Designing a minibinder for a bacterial thioredoxin-like protein

The target is a bacterial protein with a thioredoxin-like fold, and the sequence used here may be just one domain of it. The binding site spans several loops, a neighboring strand and the end of a helix.

Target sequence: MLRVTVIKSPSKCNTCSETELLVNEIAQNYKELVEFKVLTNGTPEAQEFGLVTTPVVALGNKIYSMGKPVIKEKVEAWIKKELAAGSS

Starting binder, 93 residues: SEEEAEEIAEELKEKLKELAKKAGIKQVKQLEQSADVLLDHLDELVQAGQKEKALQFLADFIADNKKNNPKAMTKEIAEAFTEYGILFIKALS

Modelled complex:
Amino acid sequence: MLRVTVIKSPSKCNTCSETELLVNEIAQNYKELVEFKVLTNGTPEAQEFGLVTTPVVALGNKIYSMGKPVIKEKVEAWIKKELAAGSS
Amino acid sequence: SEEEAEEIAEELKEKLKELAKKAGIKQVKQLEQSADVLLDHLDELVQAGQKEKALQFLADFIADNKKNNPKAMTKEIAEAFTEYGILFIKALS
């Protein structure tokens, strides 16, 4: 199962909230293949991703985006790429 | 130039590898990934004509990690990101 992670700021962050909603919506379309998880920056689990700026979008252990808005088409492409790599 | 920027990016990753070893930081690959993702976004901002936003993003990246991941964002690592980040932006400009 592919883990899709969003890391959010511990403080108010509109871009973080928008990213969470967008990625969660897309992850629901793949819910049998994808596990969606939200982490808070500064927690031990979030620190395992290294040095980041929120919002973070990660698939497995790989960071695909940080510190900027994402678009639906890119997130879907990243998910499809990682799902294809895992089935090989 | 893009070639100069790529050389600076490689130098940063080499420097981060050395500093991680010295500080006992085990997640060297995560530091290298952090550098790659950061510099890619700085490149995007500079290519969009937003050099000042690239400099601000670099400063914010360092400050955020000093707060949220201080064990990994040591003084020496912050100095490396600052030095090489500025050189990277200049090379693209």

At the start, the binder's second helix lies against target F49, L51, I63, M66 and K68. Its third helix and the following loop meet target N41, G42, Q47, G50 through T53, M66 and G67. Each variant is compared with the parent, meaning the best design so far. All structures and binding effects here come from computation, not measurement.

Does V37A weaken the interaction with the target? Yes, it is predicted to. Binder V37, on the second helix, rests against target I63 and M66, while alanine reaches only M66. Contacts also shuffle around binder N68 and N69, but the lost hydrophobic packing is the simplest explanation. The parent keeps valine.

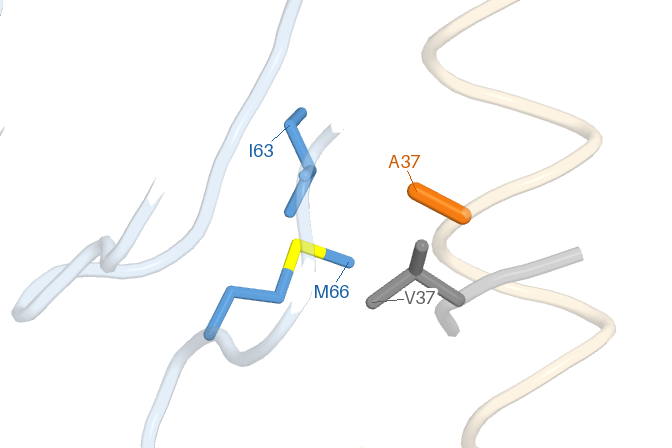
V37A beside target I63 and M66, with the old side chain in gray, the new one in orange and target residues in blue. Throughout, dashed lines are the polar contacts of just the one model drawn; some don't hold up in repeat predictions, and the text doesn't count them.

Can we tell whether F61Y+D64H+N69S damages the interface? Binding likely suffers, so the parent stands. On the third helix, tyrosine keeps the ring's contacts and adds a hydrogen bond to the target L51 backbone, while histidine bonds to target N41. In the loop, however, serine gives up the packing on target Q47 and the bond to the G50 backbone, and binder N68 loses its contacts too. These losses may outweigh the gains, though no single mutation can be blamed.

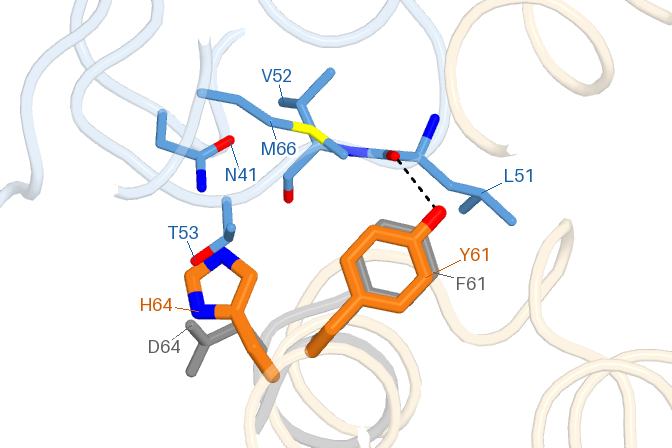
F61Y+D64H with target N41, L51, V52, T53 and M66.

Does F61R improve complementarity at the interface? No, predicted binding is far worse, and the variant is dropped. Binder F61 sits against target L51, V52 and M66, whereas the arginine variant has no reliable modelled placement. A charged group is probably a poor substitute for a ring among these nonpolar side chains.

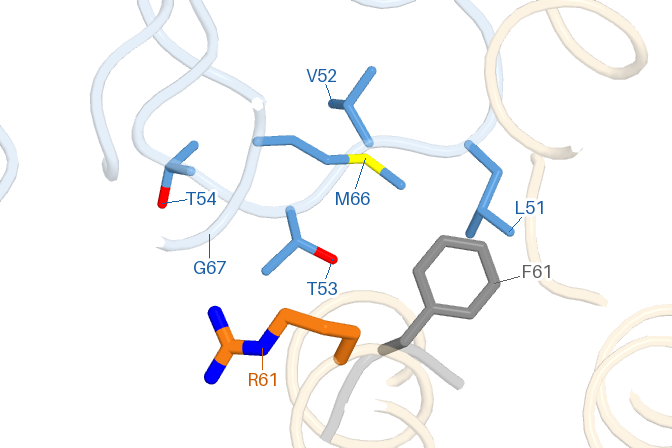
F61R with target L51, V52, T53, T54, M66 and G67.

Is V37M+F61Q+N68S likely to make the binder stickier? No, likely much less sticky, and it is set aside. The parent's V37 and F61 both touch target M66, and its N68 meets target N41, G42 and Q47. The variant cannot be placed with confidence, so its contacts are unknown. Trading the ring for polar glutamine is one plausible cause.

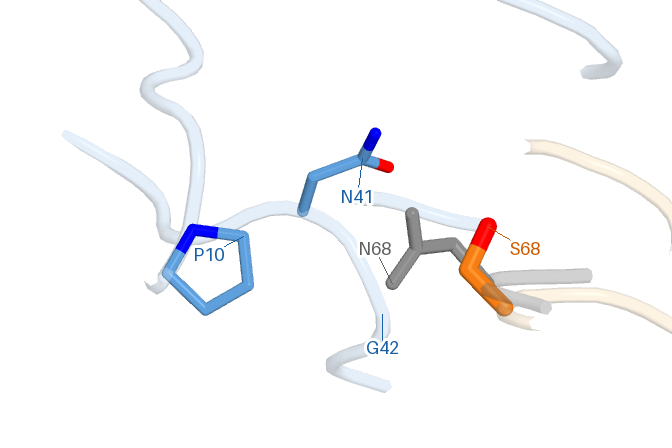
N68S, laid onto the parent's pose, with target P10, N41 and G42.

What's the binding outcome of S34I? A predicted reduction, so serine stays. Binder S34, on the second helix, touches target L51 and hydrogen bonds to its backbone. Isoleucine lies against target G50 and L51 but has no hydroxyl to make that bond, and binder Q33 loses its hold on target I63. A new bond from binder Q30 to the target E48 backbone apparently does not compensate.

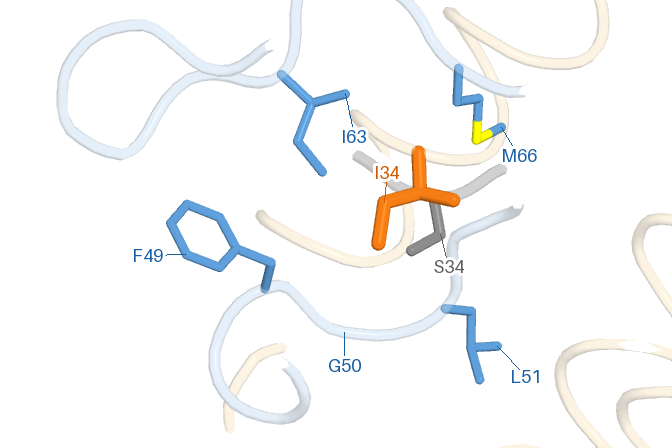
S34I with target F49, G50, L51, I63 and M66.

Does S34F compromise binding relative to the parent? Yes, severely in the prediction, and it is discarded. No dependable complex emerges. The ring removes serine's bond to the target L51 backbone and probably needs more room than this spot offers.

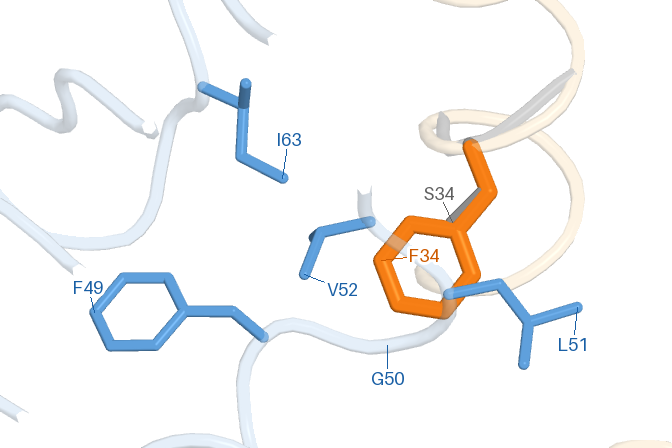
S34F, laid onto the parent's pose, with target F49, G50, L51, V52 and I63.

Does D60K weaken the interaction? No, the modelled interaction tightens. Binder D60, on the third helix, has no lasting contact with the target, while lysine settles against target T53. Its longer chain likely spans a gap that aspartate cannot, and no new salt bridge appears. This variant becomes the parent.

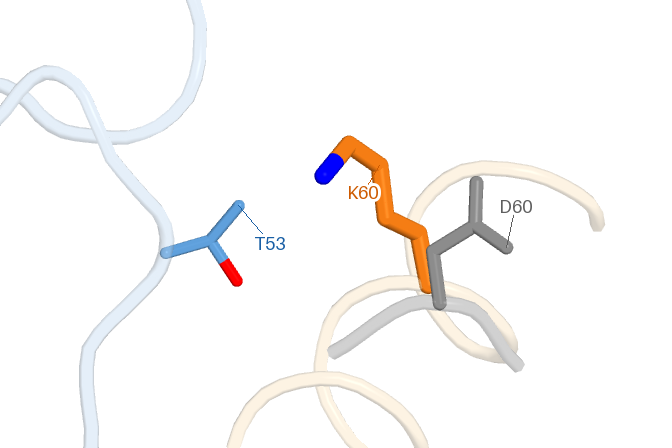
D60K with target T53.

Would N68S+N69S+I77V damage the interface? Yes, binding likely suffers badly, and none of these is kept. Where the binder's third helix runs into a loop, its two asparagines cover target N41, G42, Q47 and L51 and form hydrogen bonds with Q47 and G50. The serines only graze that surface, probably because they are too short. Binder position 77, on the fourth helix, hardly reaches target L51 either way, though an effect of valine cannot be excluded.

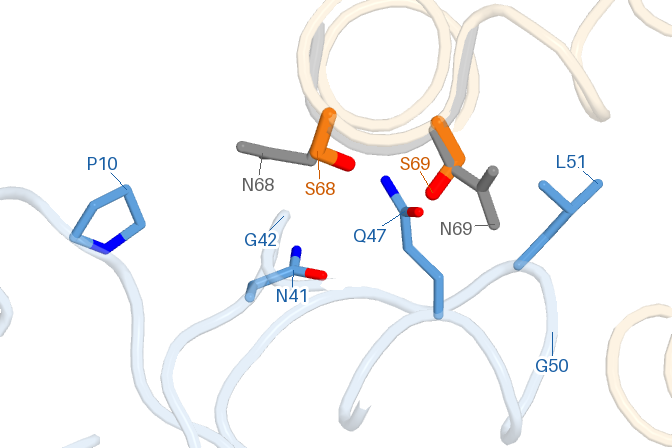
N68S+N69S with target P10, N41, G42, Q47, G50 and L51.

Does D64L improve the fit to the target? No, computed binding worsens sharply, so aspartate remains. On the third helix, binder D64 only brushes target V52 and T53, and leucine only brushes T53. The clearer losses come further along: binder N68 leaves target G42, and binder N69 loses target Q47 and its bond to the G50 backbone. Aspartate may help position this end of the helix.

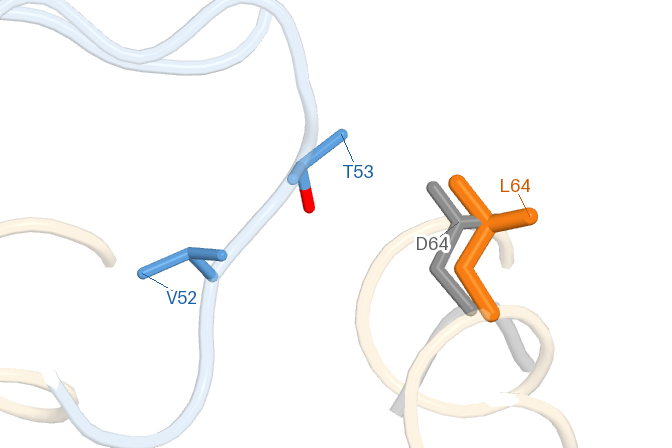
D64L with target V52 and T53.

Is Q33E+H41N+N65E likely to make the binder stickier? No, likely far less sticky, and the parent is unchanged. Binder Q33 and N65 bond to the backbone of target I63 and V52, respectively, and binder H41 leans on target K68. The variant yields no trustworthy arrangement. One possible reason is that charged glutamate, unlike an amide, cannot donate a hydrogen bond to a backbone carbonyl.

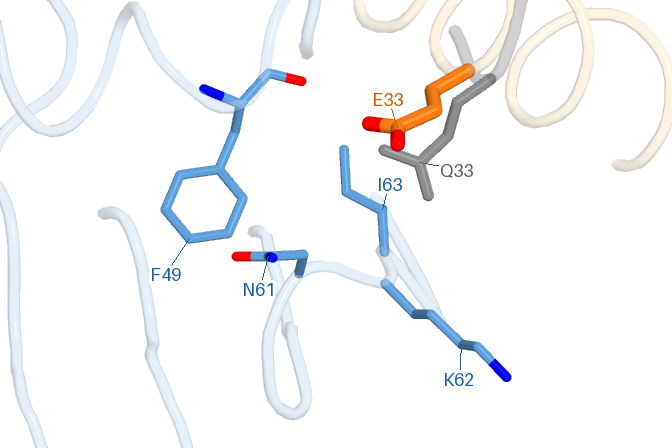
Q33E, laid onto the parent's pose, with target F49, N61, K62 and I63.

What does Q30N+Q33W+H41K do to binding? It brings a predicted reduction and is not carried forward. Along the second helix, asparagine swaps packing on target F49 for a backbone bond, tryptophan spreads over target I63 through M66 without glutamine's hydrogen bond, and lysine loses touch with target K68, perhaps through charge repulsion. The whole binder shifts, and its E44 loses a salt bridge to target K68. The broader contact seems not to repay the disruption.

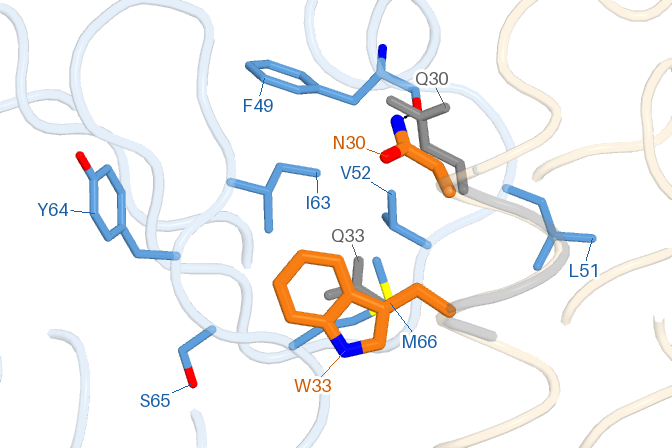
Q30N+Q33W, with the parent laid onto the new pose, beside target F49, L51, V52 and I63 through M66.

Does Q33N compromise binding relative to the parent? No, it's a predicted improvement. Asparagine keeps both the packing on target I63 and the bond to its backbone. Meanwhile binder V37 gains target S65, and binder N69 adds a bond to the target Q47 backbone. An amide one carbon shorter may let the binder seat more snugly. Q33N joins D60K in the parent.

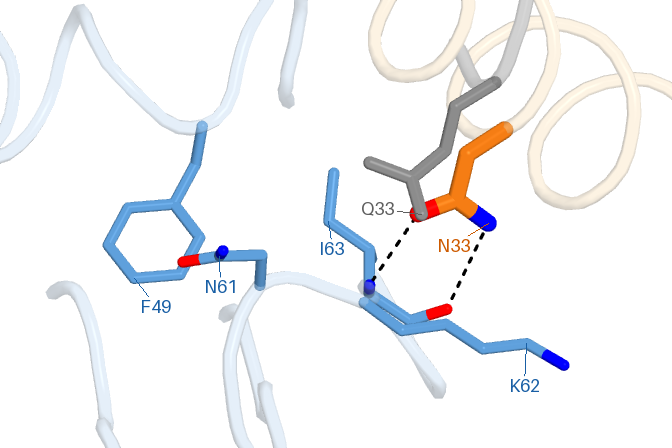
Q33N with target F49, N61, K62 and I63.

Does S34L weaken the interaction? Yes, the expected loss is large, and serine stays again. Leucine cannot make serine's bond to the target L51 backbone, and the binder's placement becomes uncertain. Together with isoleucine and phenylalanine, this suggests a position suited to something small and polar.

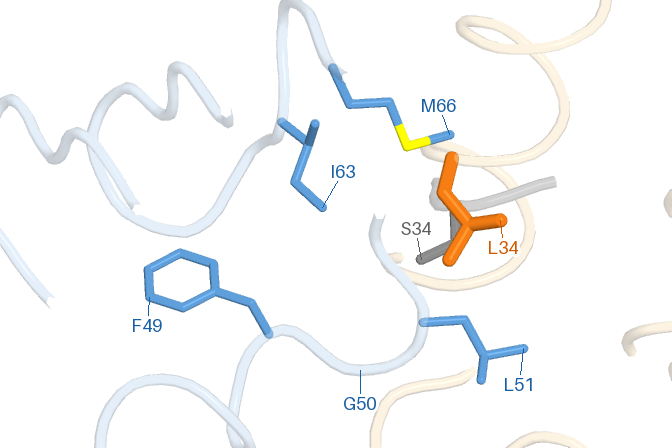
S34L with target F49, G50, L51, I63 and M66.

Can we tell whether N33E damages the interface? Binding likely suffers greatly, so asparagine is retained. Glutamate loses the packing and backbone bond at target I63 and merely skims target N61, while binder V37 lets go of target S65. Glutamine, of similar size, made the I63 bond, so the missing amide donor or the added charge is the likely problem.

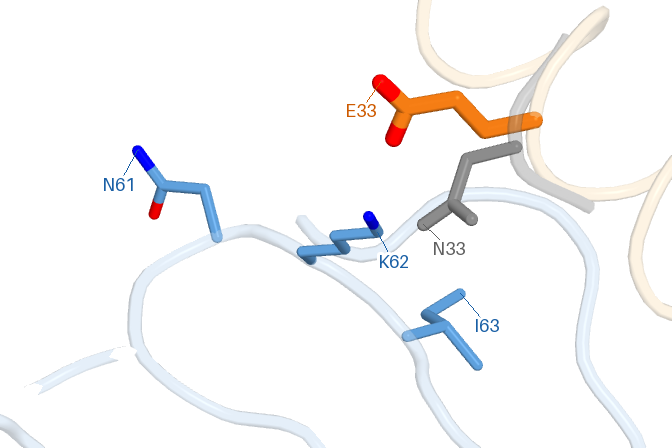
N33E with target N61, K62 and I63.

Does L38V+F57D+M73R improve complementarity? No, predicted binding falls steeply, and the variant is dropped. In the parent, F57 on the third helix covers target T53 and G67, loop residue M73 touches target L51, and L38 on the second helix has no steady partner. The variant has no credible bound structure to inspect, but putting charges in place of nonpolar contacts is a plausible cause.

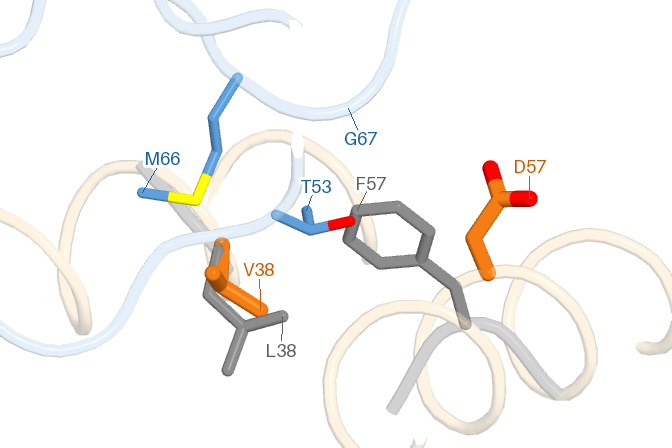
L38V+F57D with target T53, M66 and G67.

Is A9V+L38F+Y84H likely to make the binder stickier? Yes, likely stickier, and all three mutations enter the parent. Binder positions 9 and 84, on the first and fourth helices, make no steady target contact before or after. The new F38 just grazes target M66, and binder F57 loses target G67. The contacts don't explain this gain, and no one mutation can take the credit.

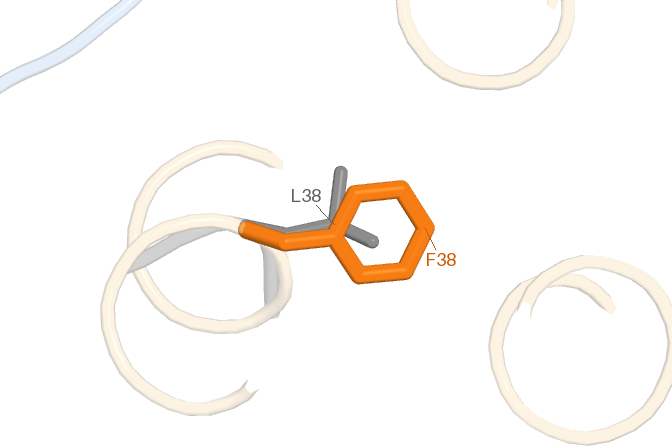
L38F, with no target residue close enough to draw.

What's the binding outcome of F61I? A large predicted reduction, so phenylalanine stays. Isoleucine scarcely reaches target L51, V52 and M66, where the ring was well seated. New polar contacts, including a salt bridge from binder E44 to target K74, do not rescue it. Being hydrophobic appears insufficient here without the ring's size and shape.

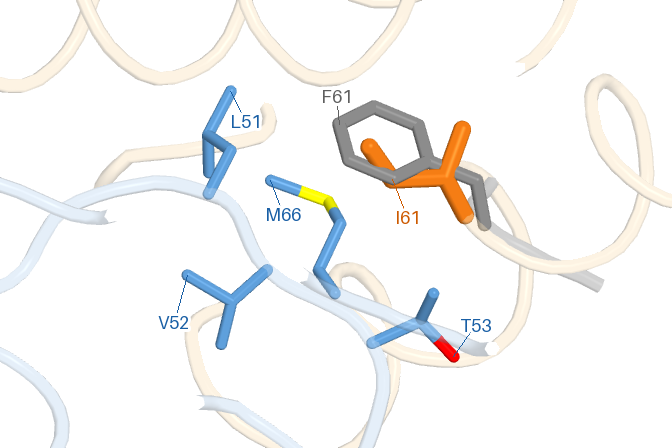
F61I with target L51, V52, T53 and M66.

Does H41E compromise binding relative to the parent? No, it is predicted to roughly match it. On the second helix, glutamate keeps histidine's packing on target K68 and adds a salt bridge, while binder K60 trades packing on target T53 for hydrogen bonds. Pairing charges means shedding some of their bound water, which may cancel the benefit. The parent keeps histidine.

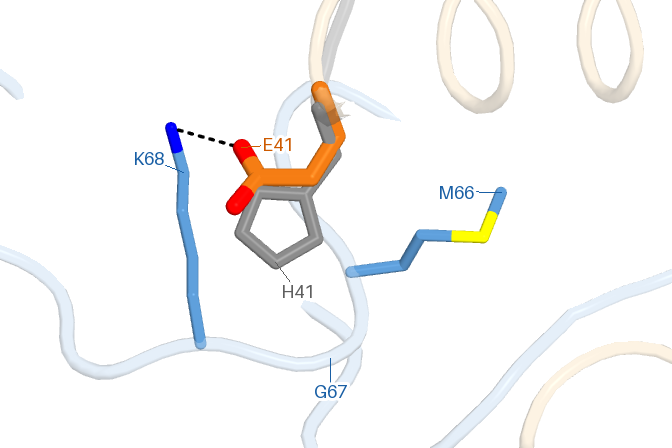
H41E with target M66, G67 and K68.

The best design carries A9V+Q33N+L38F+D60K+Y84H. It is predicted to bind far better than the start, with a confidently modelled interface.

Final binder: SEEEAEEIVEELKEKLKELAKKAGIKQVKQLENSADVFLDHLDELVQAGQKEKALQFLAKFIADNKKNNPKAMTKEIAEAFTEHGILFIKALS

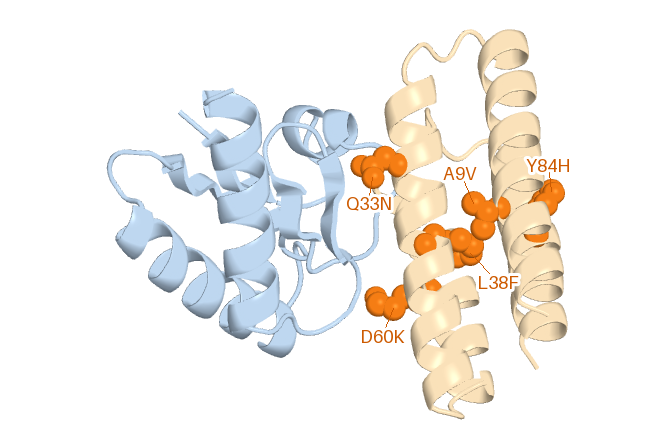
The final complex, with the target in pale blue, the binder in pale orange and side chains that differ from the start as orange spheres.

The predictions favor a binder that covers target L51, V52, I63 and M66 with nonpolar side chains. That means phenylalanine at binder position 61 and valine rather than alanine at 37, supported by binder L31, F57, M73 and F81. Around that patch, they favor compact, neutral polar residues that bond to the target backbone: binder N33, S34, N65 and N69, with N68 alongside. Lysine at binder position 60 adds reach to target T53, aspartate is preferred to leucine at 64, and either histidine or glutamate at 41 suits target K68.

The same predictions argue against bulky hydrophobic residues at binder position 34, glutamate at 33 and giving up the ring at 61. Less certainly, because those mutations came in groups, they also disfavor serines at 68 and 69 and charges at 57, 65 and 73.